# Substitutions in an antibody Fv against an archaeal LSM protein

The starting design is an antibody Fv that lays its third heavy-chain loop, CDR-H3, between an edge strand and a helix of its target, an LSM domain-containing protein from Euryarchaeota. All structures and outcomes here are computed, not measured, and may be mistaken.

Target sequence: MPAKRKYWDEFERNLGKLVEVHTFDGKVYRGFLSSYEEKHGNIYLERVKEKREIDGEERFEVVEGVGIAFRGHNVTRIIFLER

Starting design: VH: QVQLQESGPGLVKPSETLSLTCTVSGGSNRNRSLNVGWIRQPPGKGLEWIGSIDSDGLTHYNPSLKSRVTISVDTSKNQFSLKMNSMTAADTAVYYCARELLEFDFDPDGRFEYFFDYWGQGTLVTVSS VL: QSALTQPPSVSGAPGQRVAISCTGSSANIGGGFAVHWYQQLPRTAPKLLIYGDGERPSGVPDRFSGSQSGTSASLVITGLQPEDEADYFCQSHDEDGNYKVFGTGTKVTVL

HC and LC mark the binder's heavy and light chains, each numbered sequentially. HC Leu102, Phe104 and Phe106 form backbone hydrogen bonds with target Phe80, Ile78 and Thr76, respectively. HC Glu103, HC Asp105 and LC Glu55 form salt bridges with target Arg77.

Each candidate is built on and compared with the reference, the best design so far.

## HC p.Gly110Tyr

HC Gly110, in CDR-H3, hydrogen-bonds through its backbone to target Tyr7. What is the predicted verdict on tyrosine here?

Strongly detrimental. The candidate has no reliable binding pose. The loop may need glycine's flexibility, or lack room for a ring.

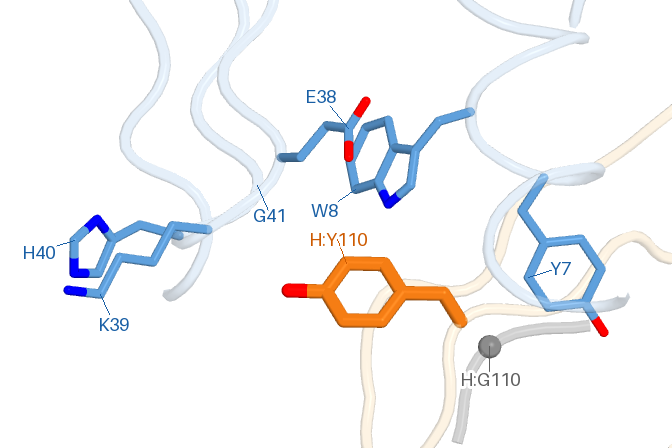
HC p.Gly110Tyr near target Tyr7, Trp8 and His40, with the old side chain gray, the new one orange and target residues blue. Dashes in these pictures mark polar contacts in a single prediction; the text goes by what most predictions agree on, which may be fewer bonds.

## HC p.Gly26Leu, p.Ser33Asp and p.Phe104Val

In CDR-H1, HC Gly26 has no steady target contact and Ser33 rests against target Glu82. HC Phe104 packs against target Ala3, Tyr7 and Phe11. Is this trio likely to harm binding?

Yes, likely very harmful. No dependable complex emerges. Aspartate might repel target Glu82 and valine might underfill the helix contact, but their effects cannot be separated.

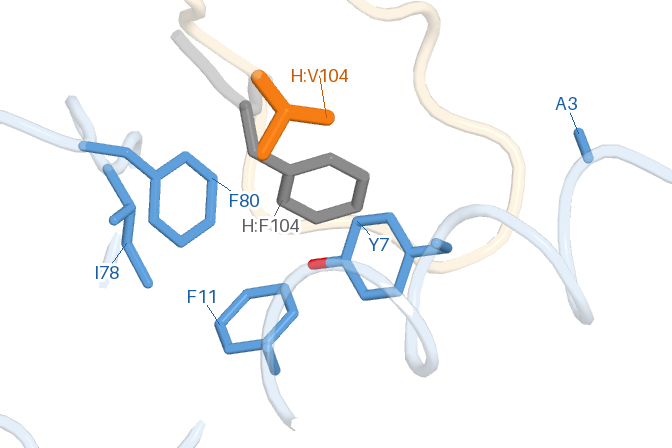
HC p.Phe104Val with target Ala3, Tyr7, Phe11, Ile78 and Phe80.

## HC p.Gly110Phe

Would phenylalanine in place of HC Gly110, the backbone partner of target Tyr7, be a gain or a loss for binding?

A large predicted loss, with the binder's placement uncertain. Since tyrosine fares similarly, the likely trouble is added bulk or lost flexibility rather than the hydroxyl.

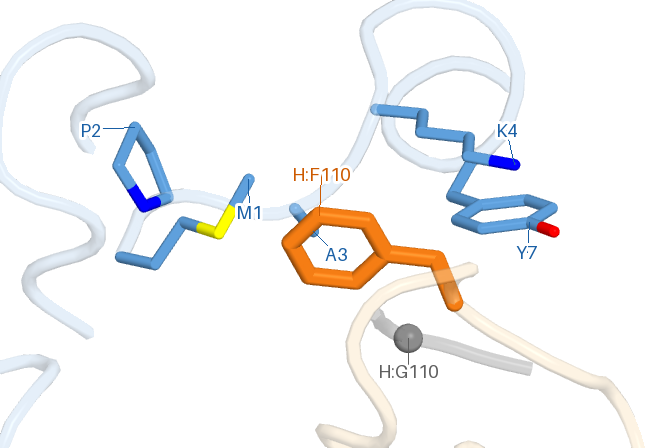
HC p.Gly110Phe, laid onto the earlier design's pose, near target Ala3, Lys4 and Tyr7.

## HC p.Phe104Trp

HC Phe104 bonds to the backbone of target Ile78 while its ring meets the helix at Tyr7 and Phe11. What is the computed verdict on tryptophan?

Strongly detrimental. The model finds no convincing pose. The double ring is probably too large for the space between helix and strand.

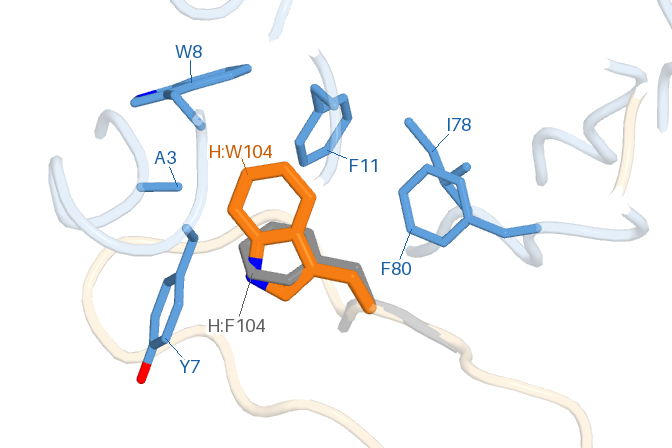
HC p.Phe104Trp, laid onto the earlier design's pose, among target Tyr7, Phe11, Ile78 and Phe80.

## LC p.Glu55Gln

LC Glu55, in CDR-L2, packs against target Arg77 and forms a salt bridge with it. Is removing its charge likely to harm binding?

No, likely beneficial, and this becomes the reference. LC Gln55 keeps the packing and hydrogen-bonds to target Arg77, which gains a salt bridge with LC Asp53. HC Ser55 reaches the backbone of target Arg83, while HC Leu101 loses target Leu81. A neutral amide may relieve crowding among the acids around Arg77.

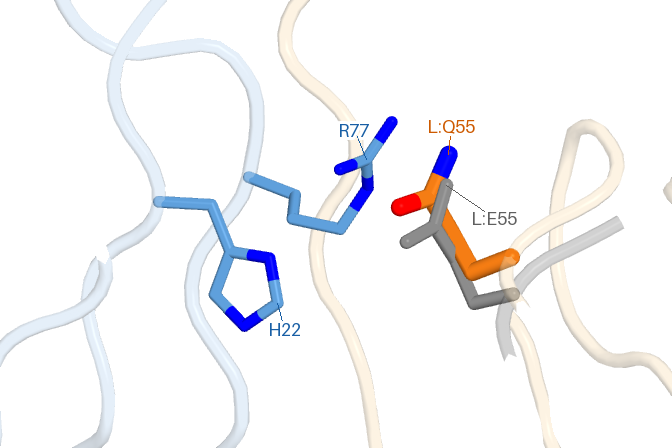
LC p.Glu55Gln beside target His22 and Arg77.

## HC p.Asp56Gly, HC p.Leu58Arg and LC p.Ala34Leu

HC Asp56 and Leu58 lie in CDR-H2, and LC Ala34 in CDR-L1. None steadily touches the target. Would replacing them be a gain or a loss?

A large predicted loss, leaving no trustworthy pose. Direct contacts do not explain it, though the loops may change shape.

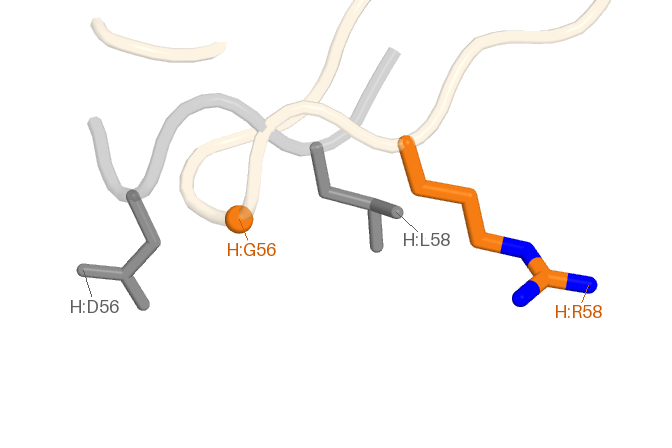
HC p.Leu58Arg and p.Asp56Gly, with no target residue close enough to draw.

## HC p.Leu58Arg, HC p.Phe104Ile and LC p.Pro57Ala

HC Leu58 and LC Pro57, in CDR-L2, make no steady target contact, whereas HC Phe104 lies against target Ala3, Tyr7 and Phe11. What is the predicted verdict?

Beneficial, and all three substitutions enter the reference. HC Ile104 keeps the backbone bond to target Ile78 and packs against Tyr7, Ile78 and Phe80. HC Arg58 sits near the like-charged target Arg13, and LC Ala57 stays out of contact. HC Leu101 regains target Leu81, while LC Glu95 loses its salt bridge with target Lys6. Isoleucine may fit the strand better, but this candidate alone cannot assign credit.

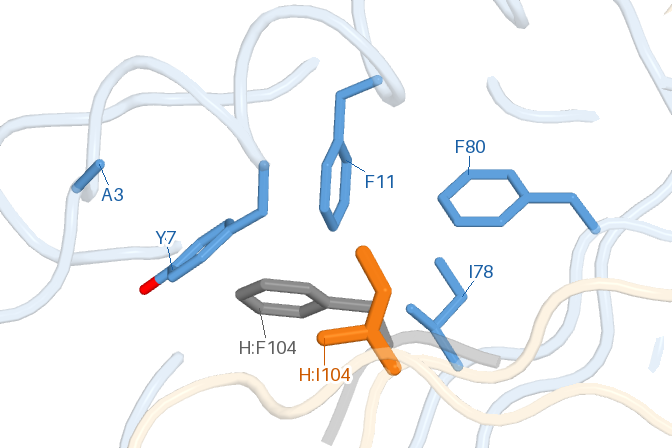
HC p.Phe104Ile with target Ala3, Tyr7, Phe11, Ile78 and Phe80.

## HC p.Arg58Trp, p.Leu102His and p.Ile104Gln

HC Arg58 is near target Arg13. HC Leu102 packs against target Glu10, Phe80 and Arg83, and HC Ile104 against Tyr7, Ile78 and Phe80. Are these substitutions likely to harm binding?

Yes, likely very harmful. The complex cannot be modelled with confidence. Polar groups probably suit the hydrophobic surface around target Phe80 poorly, although tryptophan could also contribute.

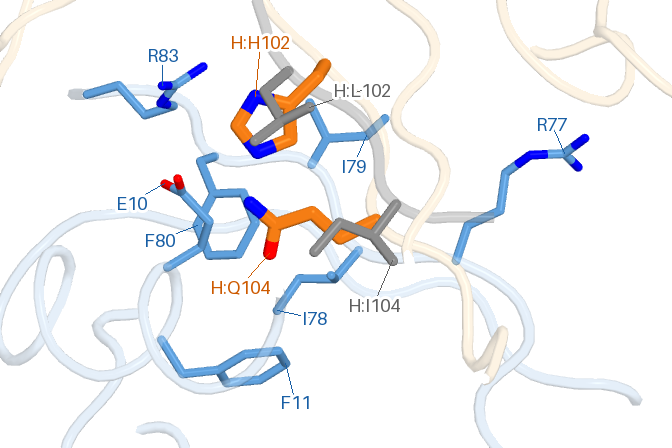
HC p.Ile104Gln and p.Leu102His, laid onto the earlier design's pose, near target Glu10, Phe11, Ile78 and Phe80.

## HC p.Asn35Glu, HC p.Phe106Met and LC p.Tyr51Trp

HC Asn35, in CDR-H1, grazes target Arg83. HC Phe106 packs against target Tyr7, Phe11 and Val75 through Ile78. Framework residue LC Tyr51 hydrogen-bonds to target Glu20 and Lys51 and leans on Ile79. Would this set be a gain or a loss?

A large predicted loss, with no settled pose. Replacing either well-connected ring could be costly, but no substitution is isolated.

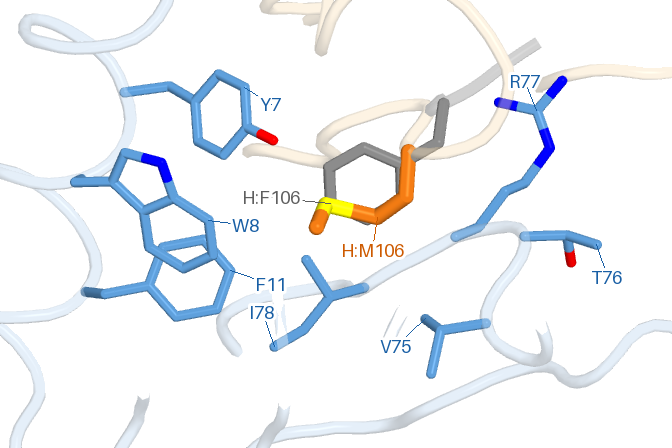
HC p.Phe106Met among target Tyr7, Trp8, Phe11 and Val75 through Ile78.

## HC p.Asn35Leu

HC Asn35 only brushes target Arg83, the last residue of that chain. What is the computed verdict on leucine?

Detrimental. Leucine makes equally little contact. HC Phe106 picks up target Gly41, Ile43 and Gly72, but CDR-H3 loses some packing against target Arg77 and Ile78. Leucine seems to occupy space without engaging the arginine.

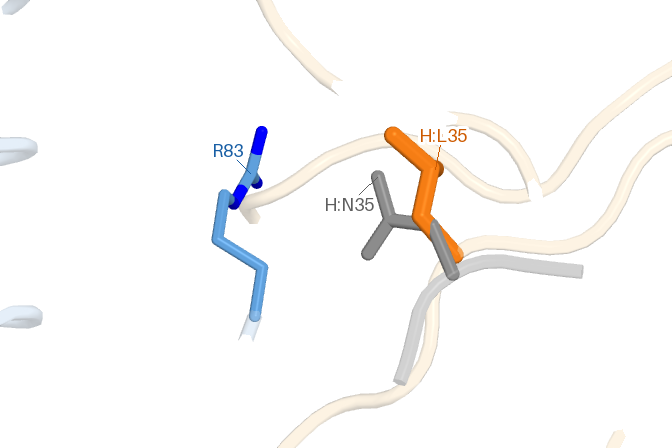
HC p.Asn35Leu beside target Arg83.

## HC p.Ile104Phe

HC Ile104 touches target Tyr7, Ile78 and Phe80. Is restoring the original phenylalanine likely to harm binding?

Yes, likely very harmful. The ring keeps target Tyr7 and Ile78, including the backbone bond, but loses Phe80. LC Asp53 gains a hydrogen bond to target His22. This single reversal supports isoleucine in the current background, probably because its compact, branched shape fits beside the strand.

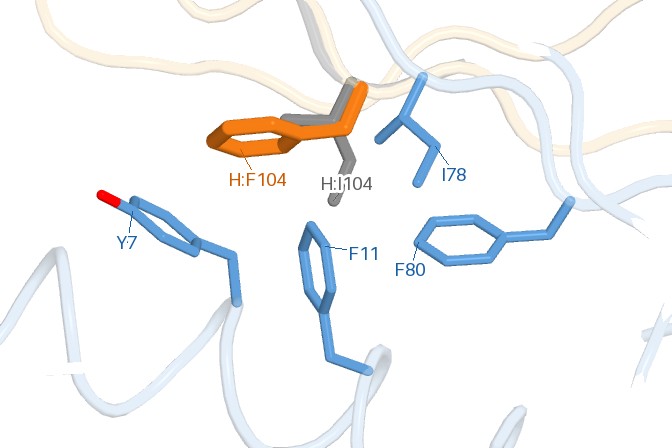
HC p.Ile104Phe with target Tyr7, Phe11, Ile78 and Phe80.

## HC p.Leu101Trp

HC Leu101, in CDR-H3, rests on target Ile79 and Leu81. Would tryptophan be a gain or a loss?

A large predicted loss. No credible binding arrangement appears. The site is hydrophobic, but a bulky ring may push the loop off the strand.

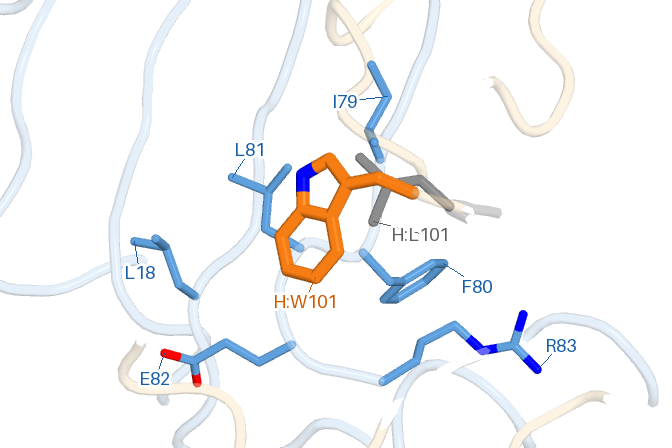
HC p.Leu101Trp, laid onto the earlier design's pose, near target Leu18, Ile79 and Leu81.

## HC p.Asn35Gln

HC Asn35 makes marginal contact with target Arg83. What is the predicted verdict on a longer amide?

Detrimental. HC Gln35 does hydrogen-bond to target Arg83, and HC Ser33 now packs against that arginine too. These added contacts do not explain the decline, though the longer side chain may crowd the site.

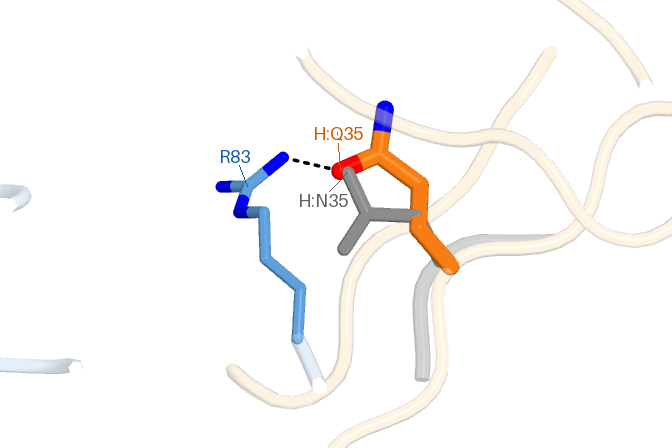
HC p.Asn35Gln beside target Arg83.

## HC p.Asn35Ala

Is trimming HC Asn35, at the fringe of target Arg83, to alanine likely to harm binding?

No, likely very beneficial, and this becomes the reference. HC Ala35 packs against target Arg83, which gains backbone-to-backbone hydrogen bonds with HC Ser33 and Ser55. Ser33 also meets target Lys17. HC Arg99 loses a bond to target Leu81, and some packing on target Arg77 and Ile78 goes. A small side chain probably lets the target's tail settle closer, which fits the poorer results with leucine and glutamine.

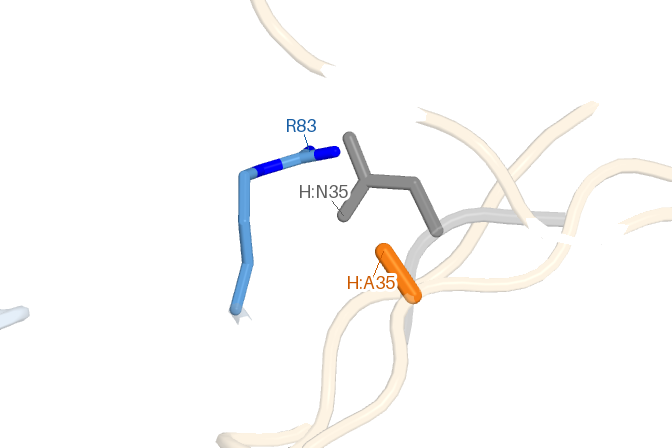
HC p.Asn35Ala beside target Arg83.

## HC p.Ser55Thr, LC p.Gln55Glu and LC p.Asp96Ser

HC Ser55, in CDR-H2, bonds to the backbone of target Arg83. LC Gln55 now packs against target His22 and hydrogen-bonds to Lys51. LC Asp96, in CDR-L3, has no steady contact. Would these substitutions be a gain or a loss?

A large predicted loss. HC Thr55 scarcely reaches target Arg83, and HC Ser33 loses its backbone bond there while gaining a hydrogen bond to target Lys17. LC Glu55 keeps target His22 and forms a salt bridge with Lys51, and LC Ser96 remains out of contact. A loosened hold on the tail is a plausible cause, though threonine is not tested alone.

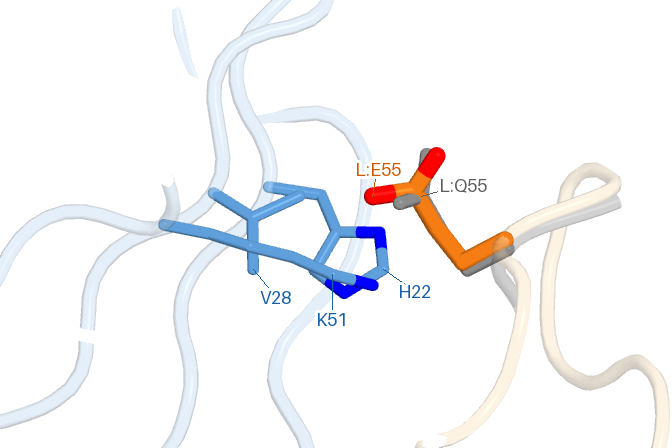
LC p.Gln55Glu with target His22, Val28 and Lys51.

## HC p.Ser55Lys

HC Ser55 holds the backbone of target Arg83 through both its own backbone and its hydroxyl. What is the computed verdict on lysine?

Strongly detrimental. Lysine packs against target Arg83 without those bonds and brings positive charge near target Lys17. HC Ser33 loses its hold on both residues. As with threonine, a larger side chain appears to unseat the tail, and repulsion may add to the cost.

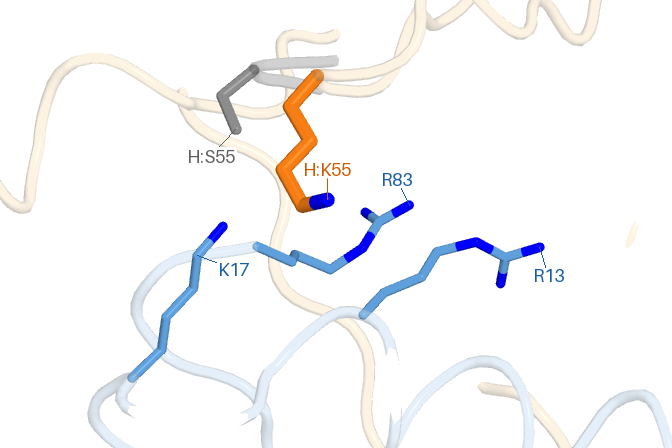
HC p.Ser55Lys near target Arg13, Lys17 and Arg83.

## HC p.Asp109Ser

HC Asp109, in CDR-H3, lightly touches target Lys4. Is serine likely to harm binding?

No, likely neutral, so the reference stays. Serine just brushes target Ala3 instead. This peripheral position apparently gains little from its charge.

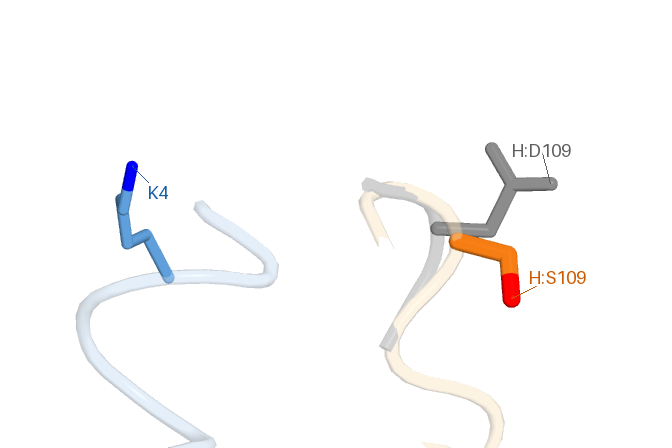
HC p.Asp109Ser near target Lys4.

## The resulting design and the target's preferences

The best design carries HC p.Asn35Ala, p.Leu58Arg and p.Phe104Ile with LC p.Glu55Gln and p.Pro57Ala. It is predicted to bind far better than the starting design, through a confidently modelled interface.

Final design: VH: QVQLQESGPGLVKPSETLSLTCTVSGGSNRNRSLAVGWIRQPPGKGLEWIGSIDSDGRTHYNPSLKSRVTISVDTSKNQFSLKMNSMTAADTAVYYCARELLEIDFDPDGRFEYFFDYWGQGTLVTVSS VL: QSALTQPPSVSGAPGQRVAISCTGSSANIGGGFAVHWYQQLPRTAPKLLIYGDGQRASGVPDRFSGSQSGTSASLVITGLQPEDEADYFCQSHDEDGNYKVFGTGTKVTVL

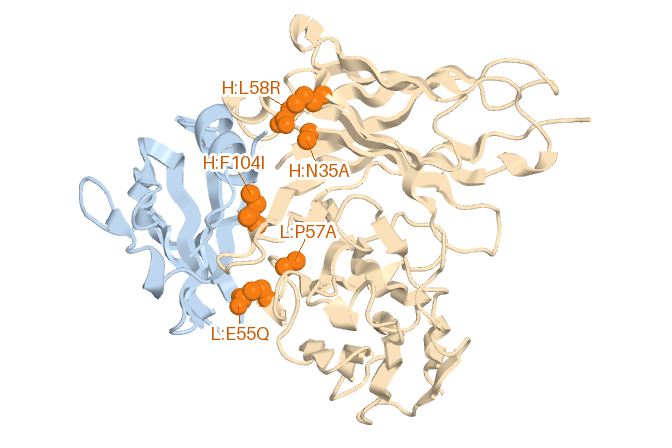
The final complex, with the target pale blue, the binder pale orange and side chains that differ from the start as orange spheres.

The predictions favor a CDR-H3 that pairs with the backbone of target Thr76, Ile78 and Phe80 and presents well-sized hydrophobic side chains. HC Leu101 covers target Ile79 and Leu81, Leu102 and Ile104 meet target Phe80 and the helix, and Phe106 contacts target Trp8, Phe11 and Ile43. The preferences for Leu102 and Phe106 rest on contacts and combined substitutions only.

At the target's Arg83 tail, they favor small residues: alanine at HC 35 for room and serine at HC 55 for hydrogen bonds. Charge pairs complete the modelled interface, with HC Glu100 at target Arg83, HC Glu103 and Asp105 at target Arg77, and HC Arg58 at target Glu10. LC 55 does better with neutral glutamine, beside LC Tyr51, which contacts target Glu20 and Ile79.

The predictions argue against aromatic rings at HC 104 and 110, tryptophan at HC 101, and larger side chains at HC 35 and 55, even where these offer a new contact.